Scientist: The target is the endoribonuclease YbeY from Actinomycetota, possibly just one domain: MFVADEQSEVDIPVDHYGALSRYVLETEGVTGDVEFALLFVDEPVMADLNQTHMGKSGPTDVLAFPIDDDLGQVGRSPDGGSRRPATRDPVAMPGPRLLGDVVVCPTVASSNAAGNKGSYPHHDGSTRAEIDLLVVHGILHVLGHDHAEPGEEAIMKAAERRLLDGFAQRSGGDSR

The starting nanobody is: EVQLVESGGGLVQAGGSLRLSCVASGITIDYGYLAWYRQPPGNERDWVATIGIFYKKYADSVKGRFTVSRDNAKNTLYLQMNSLEPEDTATYYCWDYKTRIWGQGTLVTVSS

The two are predicted to dock like this:
Amino acid sequence: MFVADEQSEVDIPVDHYGALSRYVLETEGVTGDVEFALLFVDEPVMADLNQTHMGKSGPTDVLAFPIDDDLGQVGRSPDGGSRRPATRDPVAMPGPRLLGDVVVCPTVASSNAAGNKGSYPHHDGSTRAEIDLLVVHGILHVLGHDHAEPGEEAIMKAAERRLLDGFAQRSGGDSR
Amino acid sequence: EVQLVESGGGLVQAGGSLRLSCVASGITIDYGYLAWYRQPPGNERDWVATIGIFYKKYADSVKGRFTVSRDNAKNTLYLQMNSLEPEDTATYYCWDYKTRIWGQGTLVTVSS
């Protein structure tokens, strides 16, 4: 796992987002040696990525870049009962197992944060709360969650809330 | 049509250097993940290096000797190979993770 802060406009506690990302991956059943990158970028870099990959003008708050999942365990089927990838798969390849990248623009997140207050139970309208949501949202996309359909959106939002609440309880849930 | 075309292979003496190129058409390489693989004569393909948006990783056997990079303006992936050893002799392929397209390969022969 790789976390990099490539901007200076918003203070990013890199250790916090490393811990959050690790928690999400572990809680979602991601096992083995996998590579995942979380990047914080400025508005010009995000605008370039958004134009190049989405065909849209200007920066956005988060982009997720999943690698197509050949593992058969995450992002497609229920857990536990999945058969393992067949060892006879002719496209099975040596090298790192890549999950993908999540790219967040903290400046855009900061400008959206107050308007997204209450998106999950302890979202207090702060930049921290908004970036936490975007990181979890981006990781779930990398894991193969989607929200194009209404049922998928509800499932994804429920997963986001569960993960954010679970992490908050771990790191300091004495605020009542 | 999506194509990846490798070039820059050839015969080189041990300790020498080569730069391989992989020119893409039908896709844009400035996003996502690309990789170099190599196939030694009579062996399976081995992973060499992977490049993402802000991320690079190398096989242990090439770490410190090989550098992967890309030029988005030329839609080209590069592999700079320094301090070449006879064990680096292989056909080198570029690979796109999203489309799962291989290039045609370029042969590198390192003589002692």

How does it sit?

Colleague: Numbering each chain sequentially, binder Y31, I53 and F54 meet target T52, H53, F65, L39 and V41. Binder Y33, Y55 and Y97 gather around target L98, with Y33 hydrogen-bonding to target D101. Binder Y37, W47, W95 and W102 cover the target's M93–P96 loop, while K57 and R100 form salt bridges with target E35 and D68. These structures and all the binding effects, however plausible, are computed rather than measured.

Scientist: The first round makes the binder substitutions Y55->W and R100->H. Y55 lies against target E35 and L98, and R100 pairs with target D68. I only have budget for improved binding. Does this qualify?

Colleague: It qualifies; predicted binding goes up, and the pair enters the baseline. W55 keeps those contacts and adds a hydrogen bond to target D101, while H100 loses the salt bridge and only grazes target D89. The indole NH may explain the gain, but neither substitution is isolated.

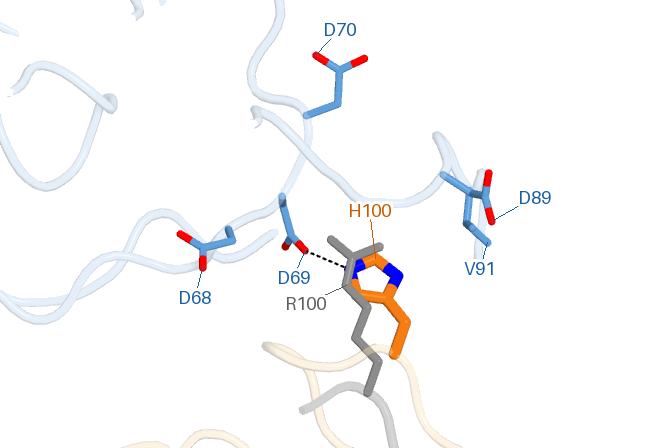
R100->H near target D68 and D89, with the old side chain gray, the new one orange and target residues blue. Each close-up shows one of several predicted models, with close polar atoms joined by dashes; the text counts only contacts that most of the models share.

Scientist: Do K57->N, K98->V and H100->Y favour binding or disfavour it? K57 pairs with target E35; K98 and H100 just brush target P66 and D89.

Colleague: The prediction disfavours them, and no reliable pose emerges. Losing the E35 salt bridge is one possible cause.

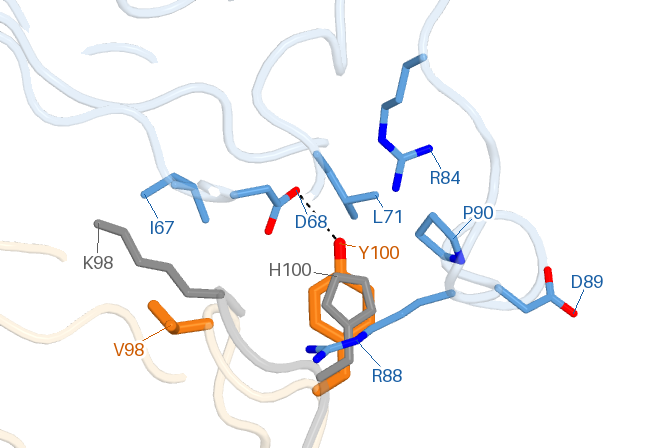
H100->Y and K98->V with target I67, D68 and D89.

Scientist: Does K98->F alone, replacing that light touch on target P66, strengthen or weaken the complex?

Colleague: It does neither in the model, so the baseline stands. F98 reaches target H53 and F65, but the pose shifts: binder Y33 leaves target L98, and binder F54 trades target L49 for V41. Gains and losses seem to cancel.

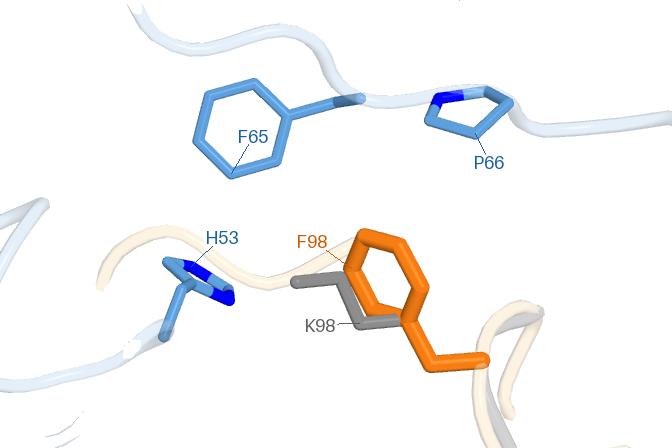
K98->F by target H53, F65 and P66, with the old binder laid onto the new pose.

Scientist: Binder Y33 contacts target I67 and L98 and hydrogen-bonds to D101 and the F65 backbone. Can I order Y33->V without worrying about losing binding?

Colleague: No, predicted binding drops sharply, with no dependable pose. Valine is short and has no hydroxyl, so it probably sacrifices both packing and hydrogen bonds.

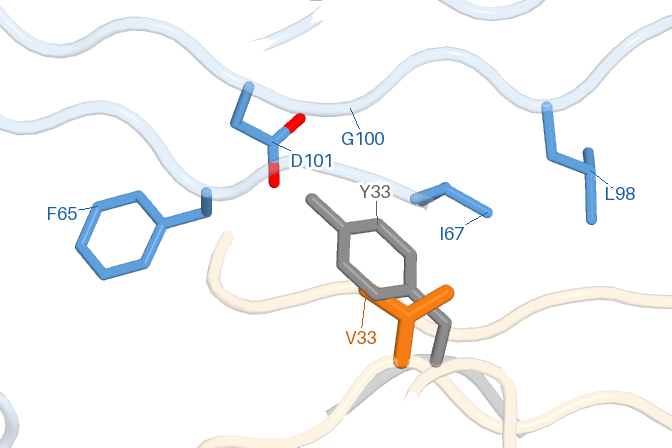
Y33->V beside target F65, I67, L98 and D101.

Scientist: Binder T50 scarcely reaches target P96 and L98. Does T50->W earn a place in my budget?

Colleague: It doesn't; computed binding goes down and the placement becomes uncertain. There may be too little room for tryptophan.

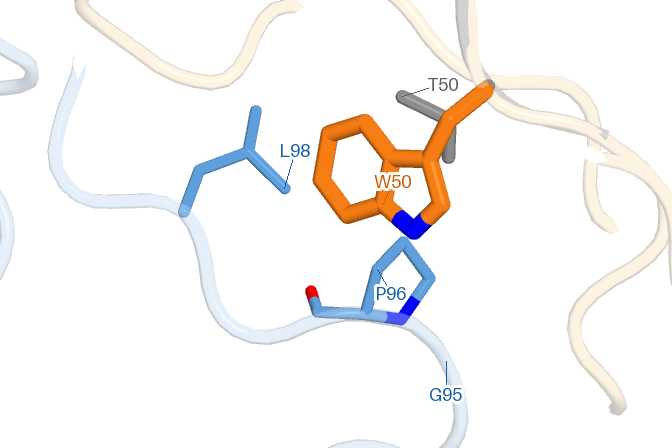
T50->W near target P96 and L98, with the variant laid onto the earlier pose.

Scientist: Take Y33->D, F54->Y and K98->Y. Y33 bonds to target D101, F54 rests on target L39, L49, D101 and V103, and K98 skims target P66. Favourable or unfavourable?

Colleague: Neither, the prediction suggests, and the baseline stays. The pose is different. D33 sits near the like charge of target D101, but Y98 now bonds to that residue and contacts target H53, F65 and I67. Y54 moves to target F2, A4 and E6. The new arrangement may compensate for losing Y33.

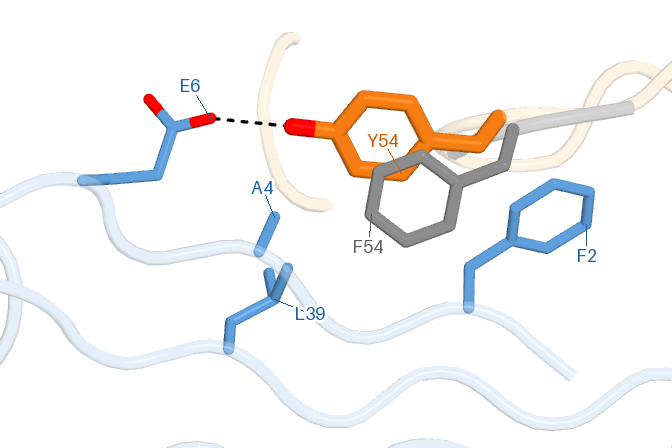
F54->Y with target F2, A4, E6 and L39, the old binder laid onto the new pose.

Scientist: Binder Y31 bonds to target D48 and leans on L49, T52 and F65; Y33 and W55 both bond to target D101. Do Y31->R, Y33->F and W55->Y strengthen or weaken the complex?

Colleague: They are predicted to weaken it, leaving no trustworthy pose. Removing the Y33 hydroxyl and the W55 indole may leave D101 short of partners, though the arginine could also be responsible.

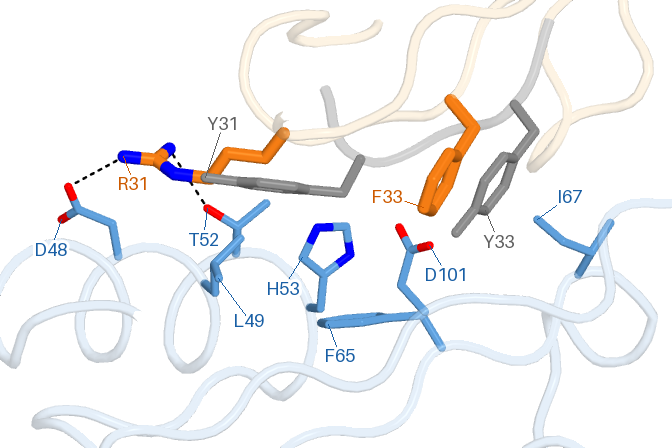
Y31->R and Y33->F with target D48, T52, F65 and D101.

Scientist: Is Y31->L safe to order alone, given the tyrosine's bond to target D48?

Colleague: Yes, binding is expected to improve, and L31 joins the baseline. It gives up that bond and nestles against target T52, H53 and F65. A compact hydrophobic side chain apparently suits this patch better.

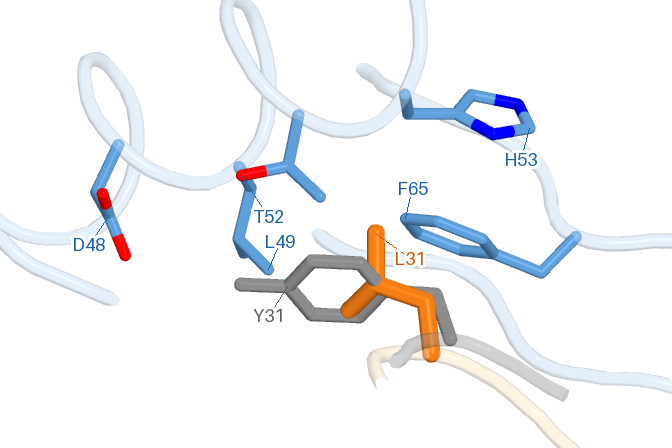
Y31->L among target D48, L49, T52, H53 and F65.

Scientist: L31 now occupies that patch, and binder Y33 and Y97 cover target I67 and L98. Do L31->T, Y33->E and Y97->E make my budget?

Colleague: They don't; predicted binding falls steeply, without a convincing pose. Two carboxylates probably suit a hydrophobic surface beside acidic target D101 poorly, though the three effects can't be separated.

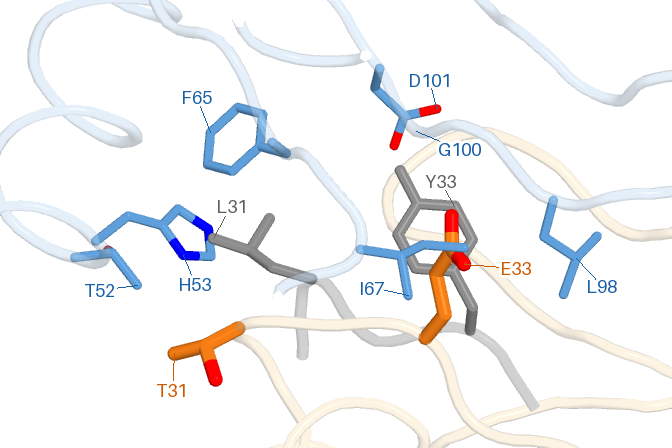
Y33->E and L31->T facing target H53, F65, I67 and D101.

Scientist: Binder K56, T99 and H100 have no lasting target contact in this baseline. Do K56->T, T99->A and H100->K favour binding or disfavour it?

Colleague: The model favours them, and all three carry forward. T56 and A99 remain out of contact, K100 grazes target D68, and binder W55 picks up target F2. Lysine near an aspartate might help, but these contacts don't really explain the gain.

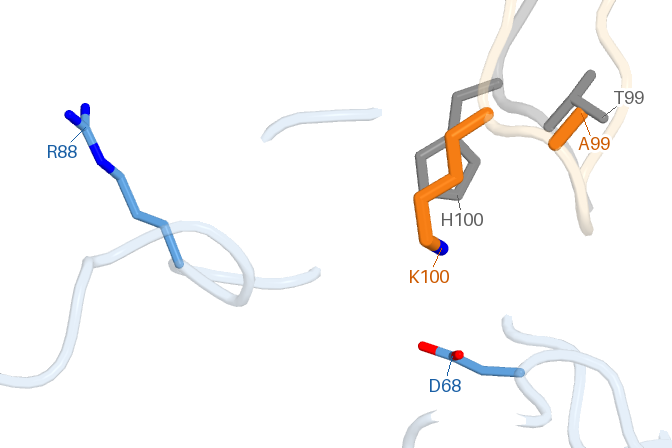
H100->K and T99->A with target D68 and R88.

Scientist: Binder W95 rests on target M93. Does W95->E strengthen or weaken the complex?

Colleague: It weakens it greatly in the prediction. E95 hardly reaches M93, and binder L31 loses target F65. The methionine likely needs a broad nonpolar face, which glutamate lacks.

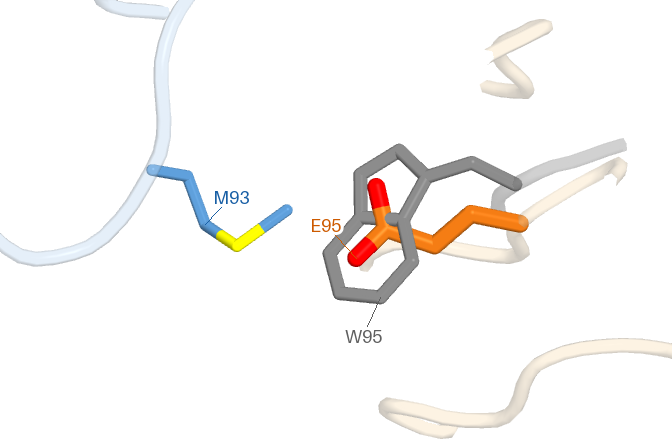
W95->E next to target M93.

Scientist: Binder L31 contacts target L49, T52, H53 and F65. Can I order L31->R without losing binding?

Colleague: No, expect a large drop. R31 hydrogen-bonds to the side chain and backbone of target H53 but abandons the other three residues. Those bonds apparently can't repay the lost hydrophobic packing.

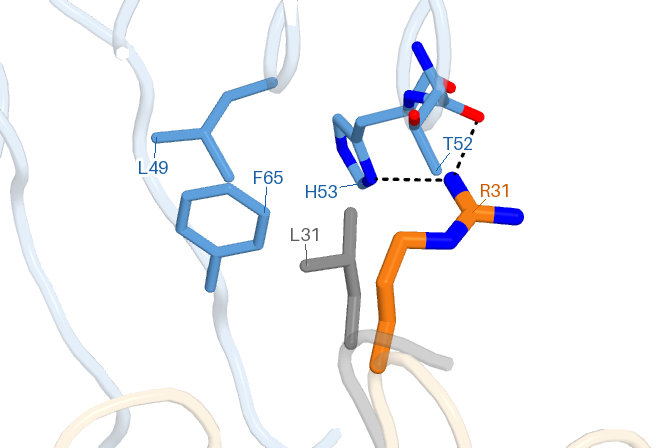
L31->R with target L49, T52, H53 and F65.

Scientist: Binder Y33 bonds to target F65 and D101, I53 touches target F65, and Y97 touches target L98. Do Y33->N, I53->Q and Y97->D qualify for my budget?

Colleague: They don't; modelled binding is far lower and no pose is credible. All three turn polar, plausibly stripping the cover from the target's hydrophobic residues.

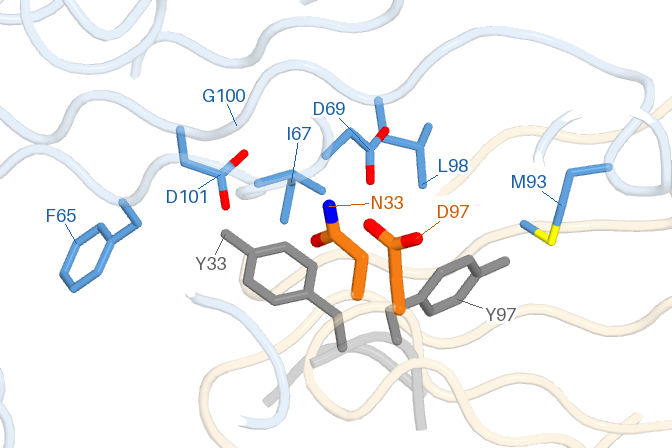
Y33->N and Y97->D around target F65, I67, L98 and D101.

Scientist: Do D30->E, L31->E and F54->H favour binding or disfavour it? D30 brushes target T52, L31 sits by target H53 and F65, and F54 covers target L39, L49, D101 and V103.

Colleague: They strongly disfavour predicted binding. E30 settles on T52, but E31 retains only a faint touch on H53. H54 bonds to target E6 and contacts V45 and L49, leaving L39 and V103, while binder W55 and K57 lose packing against target E35. Reduced hydrophobic contact at 31 and 54 is a likely contributor.

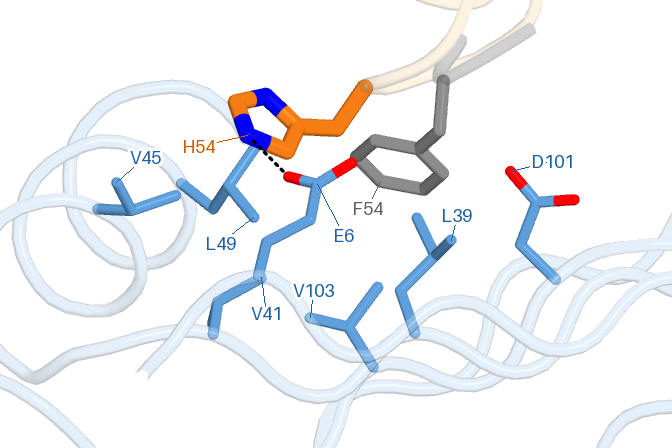
F54->H among target E6, L39, V45, L49 and V103.

Scientist: Do Y33->H and W95->Y strengthen or weaken the complex? Y33 spans target F65, I67, L98 and D101, and W95 lies on target M93.

Colleague: They weaken it in the model. Y95 still meets M93, and H33 keeps I67, L98 and a bond to D101. However, H33 loses F65 and the backbone hydrogen bonds, and binder F54 loses target D101. The smaller rings may fill these sites less well.

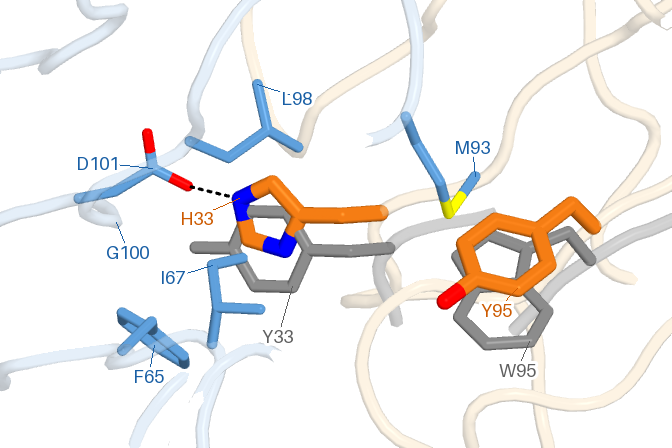
Y33->H and W95->Y with target F65, M93, L98 and D101.

Scientist: Which design comes out best overall?

Colleague: The one carrying Y31->L, Y55->W, K56->T, T99->A and R100->K. It has a confidently modelled interface and is predicted to bind far better than the start: EVQLVESGGGLVQAGGSLRLSCVASGITIDLGYLAWYRQPPGNERDWVATIGIFWTKYADSVKGRFTVSRDNAKNTLYLQMNSLEPEDTATYYCWDYKAKIWGQGTLVTVSS

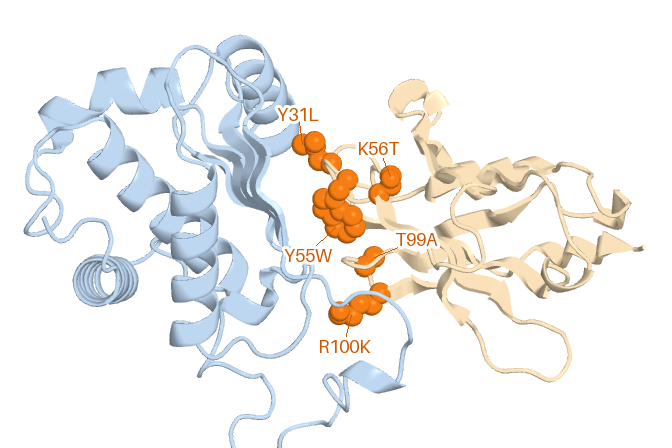
The final complex, with the target pale blue, the binder pale orange and side chains that differ from the start as orange spheres.

Scientist: So what does this target want from a binder?

Colleague: The predictions favour hydrophobic packing with well-placed hydrogen-bond donors. On the binder, that means leucine at 31 for target L49, T52, H53 and F65, tyrosine at 33 reaching the F65 backbone and D101, and tryptophan at 95 over M93. Binder Y37, W47 and W102, never varied, also cover that target loop.

With less direct evidence, they favour nonpolar binder I53, F54 and Y97, W55 as another donor to target D101, and lysines at 57 and 98 pairing with target E35 and D69, though 98 tolerates an aromatic ring. Avoid charge at 31 or 95, bulk at 50, and shrinking 33, which holds level only alongside other substitutions in a different pose.